Scientist: What sort of surface does this minibinder cover on the EXLDI protein from Actinomycetes?

The target, possibly one domain of the protein, is: MSGSTEFEEVRVEIERDGKPVVVAFQGRRLSRVAYVREGRETVYRAYATPKDKIAVTKRSAVAWQASAHLNEETWADIANGNEWWQPTYALFVADTWEELRTQLDAEIVTKLQGKAEPVPVEHLDL

The starting binder, 75 residues long, is: SSPEEKKEAEKEELEDKMNGLAKMVKKGEVSPKVVLGSPLNKKVLSLMKQGDYESALKVPPLLMKEINAAIKASQ

Computed backbone of the complex, before any changes:
């Protein structure tokens, strides 16, 4: 298939029944969308699978580089058991981008699909 | 593989190490004061802010040696 089209093992730590578990699948990278909001960075990665599914991993974690600094109050919050800093993970699987919109924010899916399916270039002979 | 993919992987590896330090603080294995007082911790965050994750990744092993030494000295 095309360029960076090799399948690779993708491992994702998710929560199942209140406990962490690592799931793994074969995925070919399609696209990536990331943003920072309220000190956390969220990254979505879309993959194609061998059975023609679309798999999207979501990772949300402290945006350490975007925090002005970690100060005494921040580290005290961590010591006191506040869990805002803990990373979270999710995995979404669908047959189509449209089905994925029922599981994820539709604007995120639109961005993921747009980056996975770039507009063709038509070369004009002017 | 690509430079962009390598940089992203280095960033995520570094973030995982910082989250590991946060877990140590949560467990009471190291005090927030030790972390706050470490020039190495400030250096890591400065390099991350600059996007120099390759250099930043060289610091956590040194930071962990400093923390472990402080823990042993308190015993």
């Amino acid at each position: 298939m095309s360029g960076s089209t090799e399948f690779e093992e993708v491992r994702v730590e998710i929560e199942r029944d209140g406990k962490p578990v690592v799931v793994a699948f074969q995925g070919r990278r399609l696209s990536r969308v990331a943003y920072v909001r309220e000190g956390r960075e969220t990254v979505y990665r879309a993959y194609a699978t061998p059975k023609d599914k679309i798999a999207v991993t979501k990772r949300s974690a402290v945006a350490w580089q975007a925090s002005a600094h970690l100060n005494e109050e921040t580290w005290a919050d961590i010591a006191n058991g506040n869990e805002w800093w803990q990373p979270t993970y999710a995995l979404f699987v669908a047959d189509t981008w449209e089905e994925l919109r029922t599981q994820l924010d539709a604007e995120i899916v639109t961005k993921l699909q747009g980056k996975a399916e770039p507009v063709p270039v038509e070369h004009l002979d002017l | 593989s690509s430079p962009e993919e390598k940089k992203e992987a280095e960033k995520e590896e570094l973030e995982d190490k910082m989250n590991g330090l946060a877990k140590m603080v949560k467990k009471g294995e190291v005090s927030p004061k030790v972390v706050l007082g470490s020039p190495l911790n400030k250096k890591v965050l400065s390099l991350m802010k600059q996007g120099d994750y390759e250099s930043a990744l060289k610091v956590p092993p040194l930071l962990m040696k400093e923390i472990n030494a402080a823990i042993k000295a308190s015993q």

Colleague: One part is charged, with the target's R29, R32, E41, R45 and R59 projecting from strands. The other is aromatic and greasy, built around W64 and W85 in loops and W75 in a helix. The binder's first helix spans both parts, while its second and third meet the aromatic one. Every structure and every effect on binding here comes from a computational prediction, with nothing measured.

Scientist: Call the best design so far the parent, and compare each trial's binder swaps with it. What does D16→M do in the first helix?

Colleague: It ranks about level with the parent, which stays. The aspartate forms a salt bridge with the target's R59, whereas methionine finds no lasting partner. That bridge seems dispensable, perhaps because the binder's E12 and E15 also reach R59.

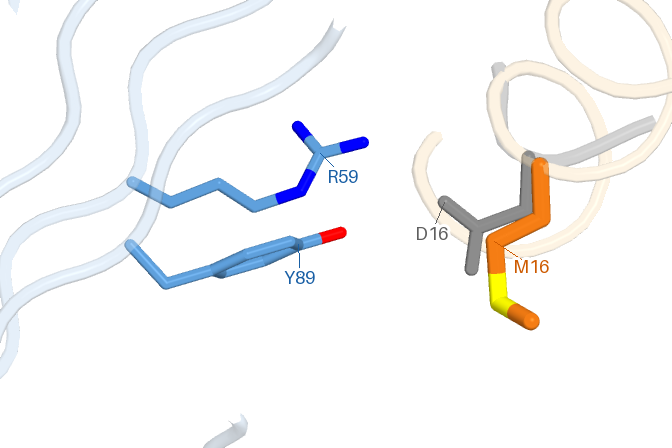
D16→M beside the target's R59 and Y89, with the old side chain gray, the new one orange and target residues blue. In every panel, a dashed line is a polar contact in that particular model; a bond that most other predictions lack is treated as absent in the text.

Scientist: And L45→W, in the third helix?

Colleague: The ranking hardly moves, so leucine stays. It lies against the target's W64 and L70, while tryptophan keeps only L70. Elsewhere, the binder's K26 settles against the target's E83. The larger side chain brings no evident net benefit.

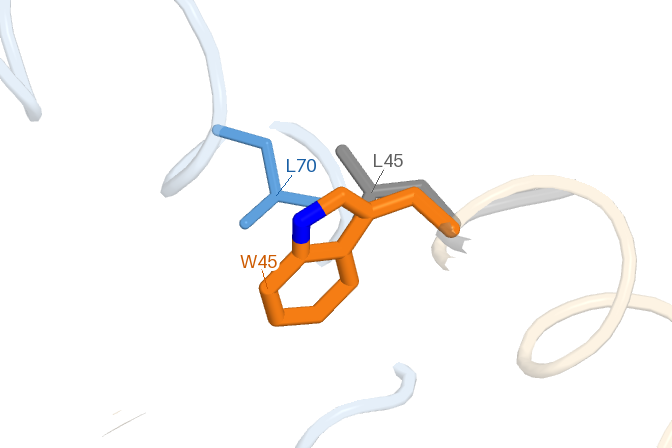
L45→W by the target's L70, with the old binder superimposed on the new pose.

Scientist: What about E15→V + N19→G, a turn apart in the first helix?

Colleague: That pair ranks lower and is dropped. In the parent, E15 pairs with the target's R59 and rests against W64, to which the binder's N19 makes a hydrogen bond. The variant has no reliable placement, so its contacts are unknown. Losing those polar groups could matter, as could glycine's tendency to loosen a helix.

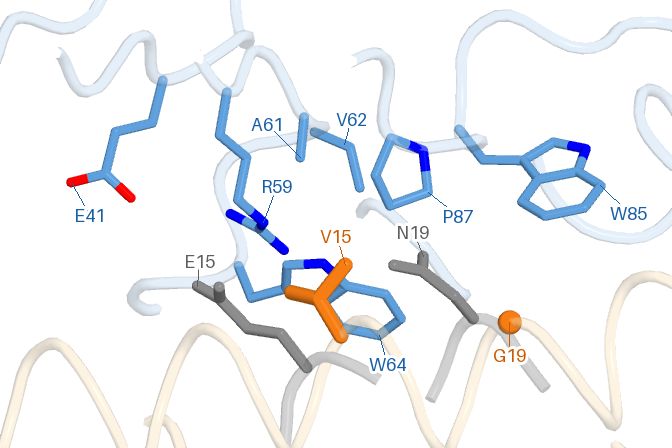
E15→V + N19→G among target residues including E41, R59 and W64.

Scientist: How does E5→Y fare, near the start of that helix?

Colleague: About the same, and the parent is unchanged. Tyrosine still leans on the target's R29 but gives up glutamate's salt bridge to it. An aromatic ring can sit comfortably against arginine, which may make up for the missing charge.

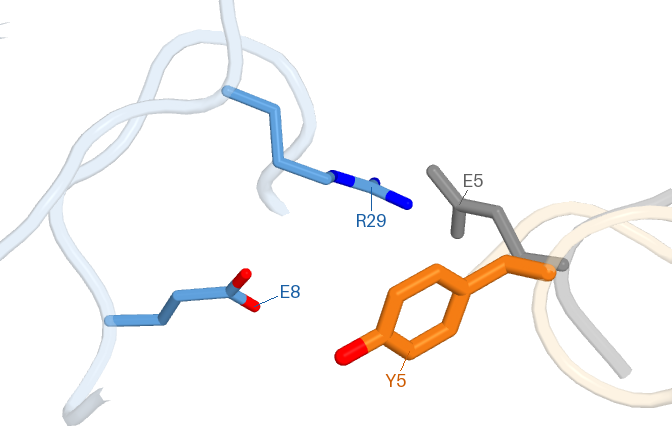
The binder's E5→Y with the target's E8 and R29.

Scientist: Take L21→Q + M48→S, in the first and third helices.

Colleague: This trial ranks lower, and neither swap is kept. The parent's L21 touches the target's W75, and its M48 lies against W64 and Q65. Both become polar, and the prediction cannot place the variant with confidence. Less greasy cover for the tryptophans is a plausible cause, though the swaps cannot be judged separately.

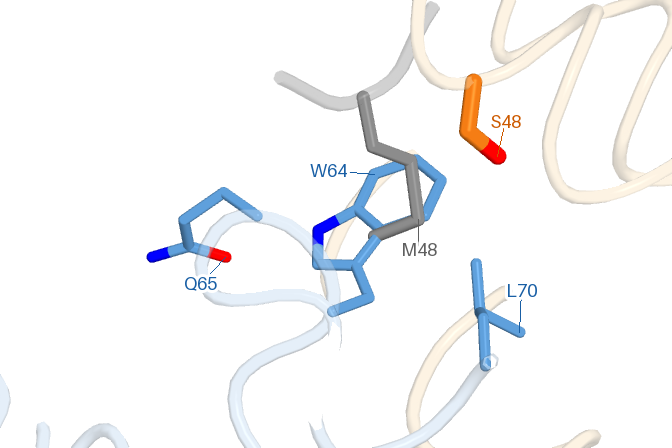
M48→S near the target's W64, Q65 and L70.

Scientist: What happens with E12→N + V25→R, both in the first helix?

Colleague: They rank below the parent and are set aside. The binder's E12 forms a salt bridge with the target's R45 and touches R59, while V25 nestles among the target's W75, I78 and A79. How the variant sits is uncertain. Asparagine removes a charge, and arginine brings a long, charged chain to a nonpolar patch, so either could be responsible.

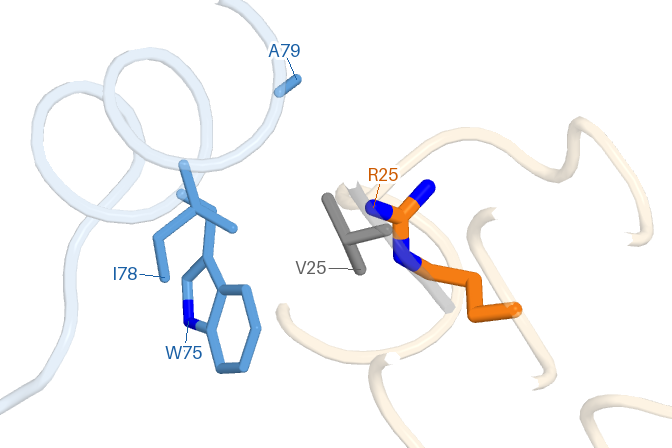
V25→R by the target's W75, I78 and A79, with the variant superimposed on the earlier design's pose.

Scientist: And E15→S + L21→F, along the same helix?

Colleague: The pair ranks higher and becomes the parent. Glutamate pairs with the target's R59 and touches W64, but also sits near the negative E41. Serine holds R59 through a hydrogen bond without that repulsion. Phenylalanine loses leucine's contact with the target's W75 and gains no stable replacement. Relief of the charge clash is the likelier explanation, although neither swap is tested alone.

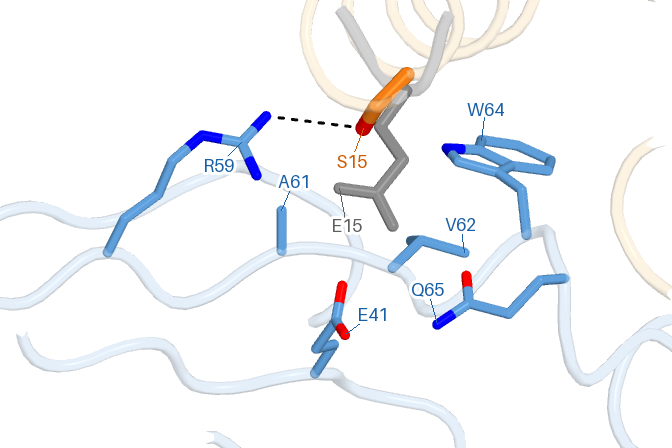
E15→S with nearby target residues, including E41, R59 and W64.

Scientist: What comes of E8→W + K11→H, earlier in that helix?

Colleague: It is roughly a tie, so the parent stands. Tryptophan trades glutamate's salt bridge with the target's R32 for broad contact across R32, A34, E41 and V43. Histidine replaces lysine's bridge to the target's E41 with a hydrogen bond and also touches Q65. The binder's E4 and E5 take up pairing with R32, while its E12 stops resting against R59. Gains and losses may cancel.

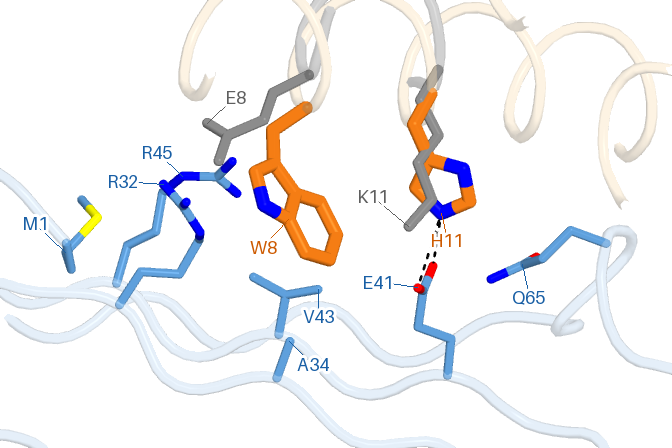
E8→W + K11→H facing target residues including R32, A34, E41, V43 and Q65.

Scientist: How about K23→R + L36→V, in the first and second helices?

Colleague: Together they rank higher, and both are carried forward. Arginine only grazes the target's W85, as lysine does. Valine keeps leucine's contacts with the target's E72 and W75 but no longer reaches N71. These small differences do not explain the gain or show which swap supplies it.

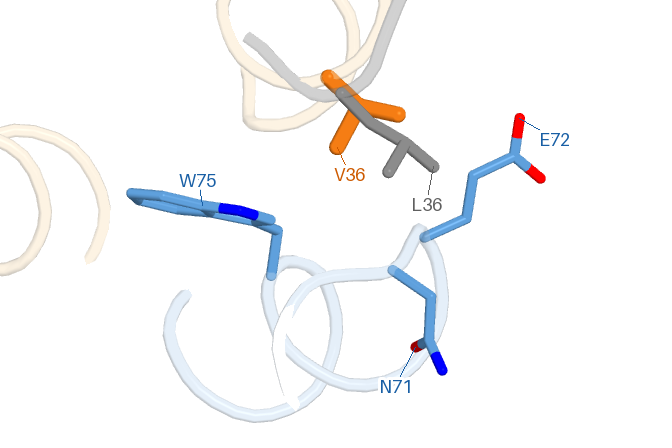
L36→V alongside the target's N71, E72 and W75.

Scientist: What does S15→V + M18→F do in the middle of the first helix?

Colleague: It ranks far lower and is discarded. The parent's S15 hydrogen-bonds to the target's R59, and its M18 lies against W64. No dependable arrangement emerges for the variant. Valine's side chain cannot make that bond, and a rigid ring may fit less readily than flexible methionine. Valine at 15 also features in an earlier setback, but there too it has company.

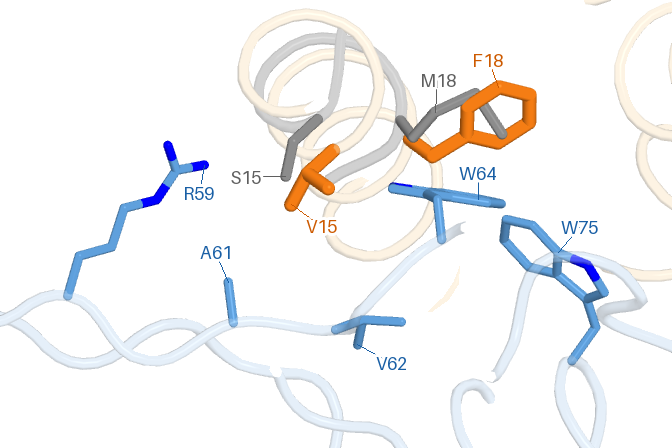
S15→V + M18→F near target residues including R59, W64 and W75.

Scientist: And M18→Y by itself?

Colleague: Lower than the parent, so methionine remains. Tyrosine touches the target's L70 and W75 as well as W64. Other contacts shift: the binder's E12 gains a bridge to R32 and its V36 reaches N71, but its E5 and K11 lose their bridges to the target's R29 and E41. Accommodating the ring may disturb the charged end, so more local contact need not improve a design.

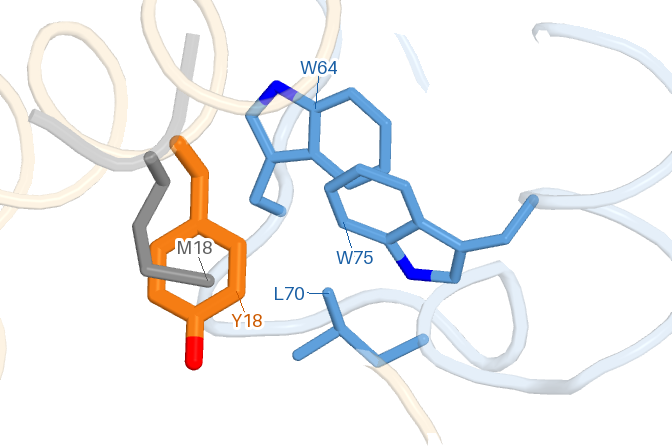
M18→Y with the target's W64, L70 and W75.

Scientist: What about K26→A, toward the end of the first helix?

Colleague: This one ranks far higher and is the new parent. Lysine forms a salt bridge with the target's E83 and lies against W85; alanine keeps only the W85 contact. The binder's R23, P32 and L45 now settle against the target's W85, A76 and W64 respectively, although its A22 leaves I78. The short side chain may let the helices seat better on the aromatic surface, outweighing the lost bridge.

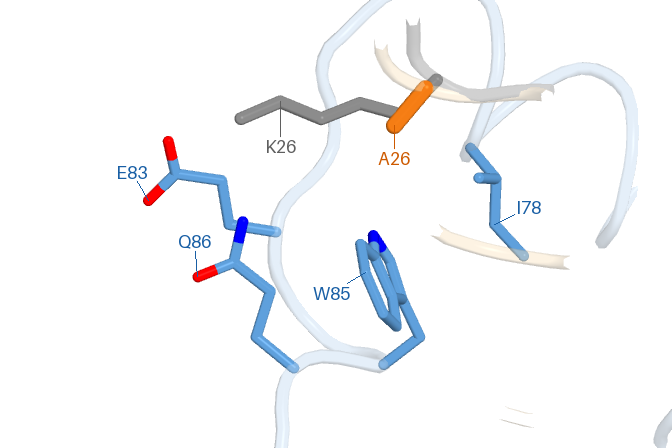
K26→A beside the target's I78, E83, W85 and Q86.

Scientist: Where does E8→D + M48→L land, changing the first and third helices?

Colleague: Far lower, and the parent is retained. Aspartate still pairs with the target's R32, and leucine still meets W64 and Q65. Elsewhere, the binder's E12 loses its hold on the target's R59 and its R23 eases off W85, while A22 regains I78. Shorter side chains might keep their partners only by shifting the binder, but the trial cannot tell which swap does the damage.

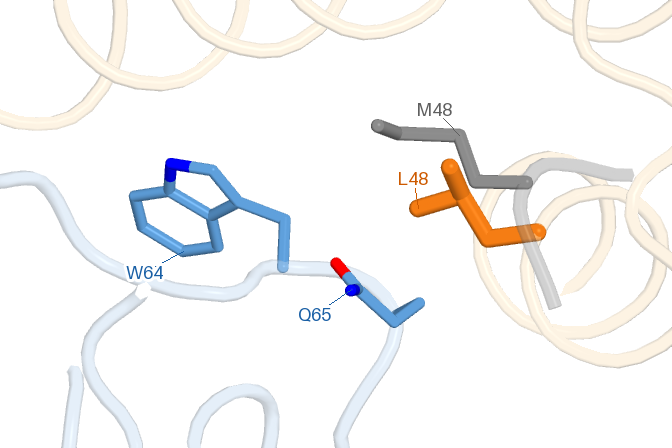
M48→L next to the target's W64 and Q65.

Scientist: And K11→H + N19→D, both in the first helix?

Colleague: The combination ranks lower and is not kept. Histidine hydrogen-bonds to the target's Q65 in place of lysine's bridge to E41. Aspartate preserves asparagine's hydrogen bond to the target's W64 and adds a bridge to R59, but the binder's E12 switches from R59 to R32. The new bridge may simply displace an existing one, and losing the link to E41 may also cost something.

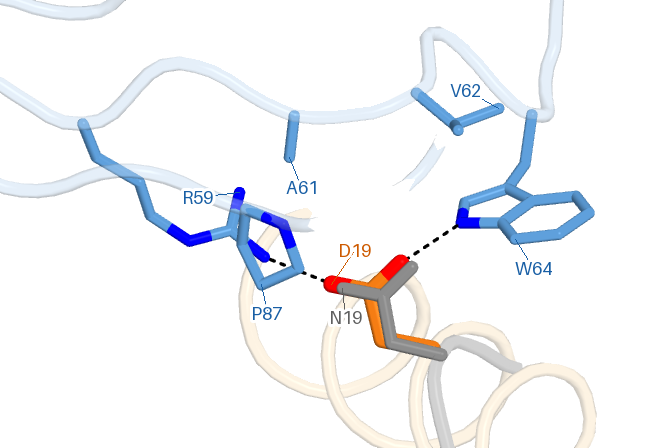
N19→D among target residues including R59, V62 and W64.

Scientist: What of S1→L + M18→E, at the binder's tip and in its first helix?

Colleague: That variant ranks far lower, leaving the parent in place. Serine has no regular partner, and leucine merely brushes the target's R29. Glutamate still lies against the target's W64, while the binder's P32 loses A76 and its A22 picks up I78. I suspect the cost of putting a charge where methionine covers an aromatic ring, though the pair does not isolate it.

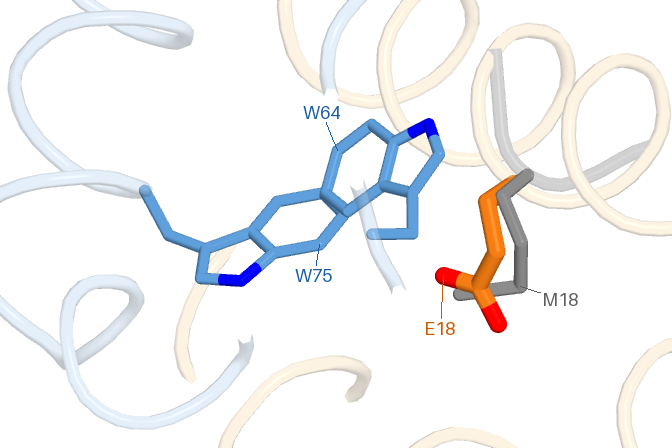
M18→E by the target's W64 and W75.

Scientist: How does the charge reversal K11→E turn out?

Colleague: It ranks lower, so lysine stays. Lysine pairs with the target's E41 despite being near the positive R32. Glutamate gains a hydrogen bond to the target's Q65 but puts a negative charge beside E41. Turning that attraction into repulsion probably accounts for the drop.

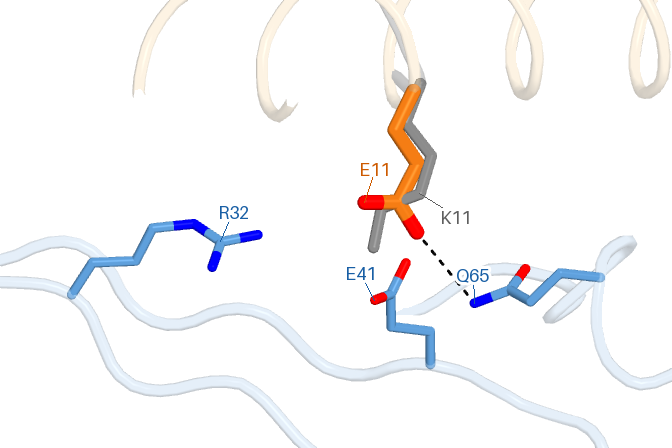
K11→E with the target's R32, E41 and Q65.

Scientist: And the reversal R23→E, farther along the helix?

Colleague: Its rank is essentially unchanged, and arginine is kept. Either side chain rests against the target's W85, which suggests that this contact depends little on the sign of the charge.

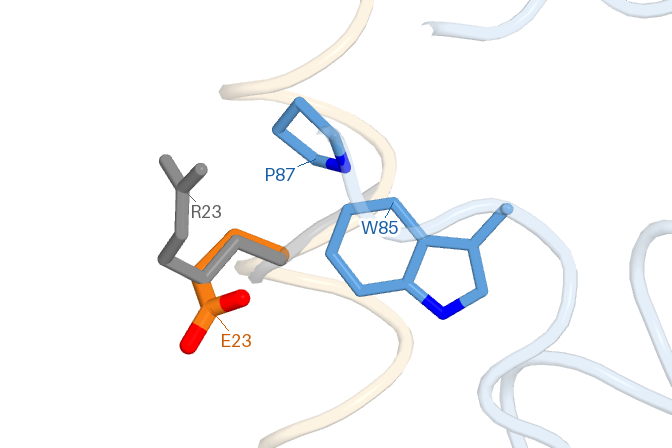
R23→E beside the target's W85 and P87.

Scientist: Which design ranks highest overall?

Colleague: The one carrying E15→S + L21→F + K23→R + K26→A + L36→V. It ranks far higher than the start, and its interface is predicted with confidence.

Its sequence is: SSPEEKKEAEKEELSDKMNGFARMVAKGEVSPKVVVGSPLNKKVLSLMKQGDYESALKVPPLLMKEINAAIKASQ

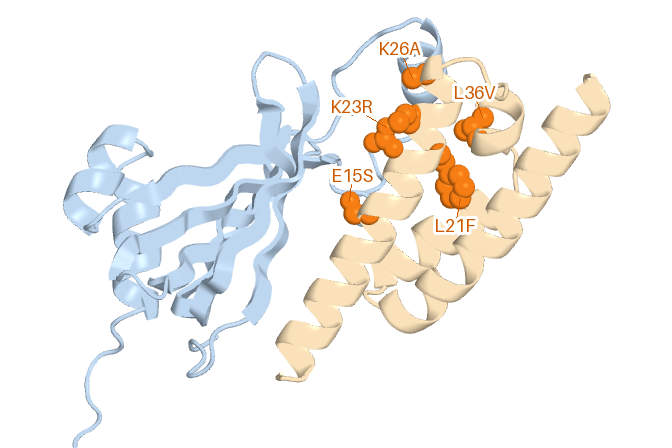
The whole final complex, with the target pale blue, the binder pale orange and side chains that differ from the start as orange spheres.

Scientist: So what does this target want from a binder?

Colleague: The predictions favor nonpolar side chains of modest size around its tryptophans. The binder's M18, L45 and M48 cover W64, with N19 adding a hydrogen bond. Its V25, P32, V35 and V36 surround W75, its R23 and A26 meet W85, and its A22 touches each of these rings. Alanine in place of lysine at 26 has the clearest support. Methionine is favored at 18, where every variant with a ring or a charge ranks lower. Keeping N19, V25 and M48 also looks prudent, though that evidence comes from paired swaps.

On the charged side, the favored design offers the target's arginines acidic residues at binder positions 5, 8, 12 and 16, although 5, 8 and 16 can each give up their charge in some variant without falling in rank. It has lysine at 11 for the target's E41 and a small, neutral hydrogen-bonding residue at 15 for R59. The predictions argue against adding negative charge beside E41, and against assuming that a bigger side chain or an extra salt bridge helps without checking what shifts elsewhere.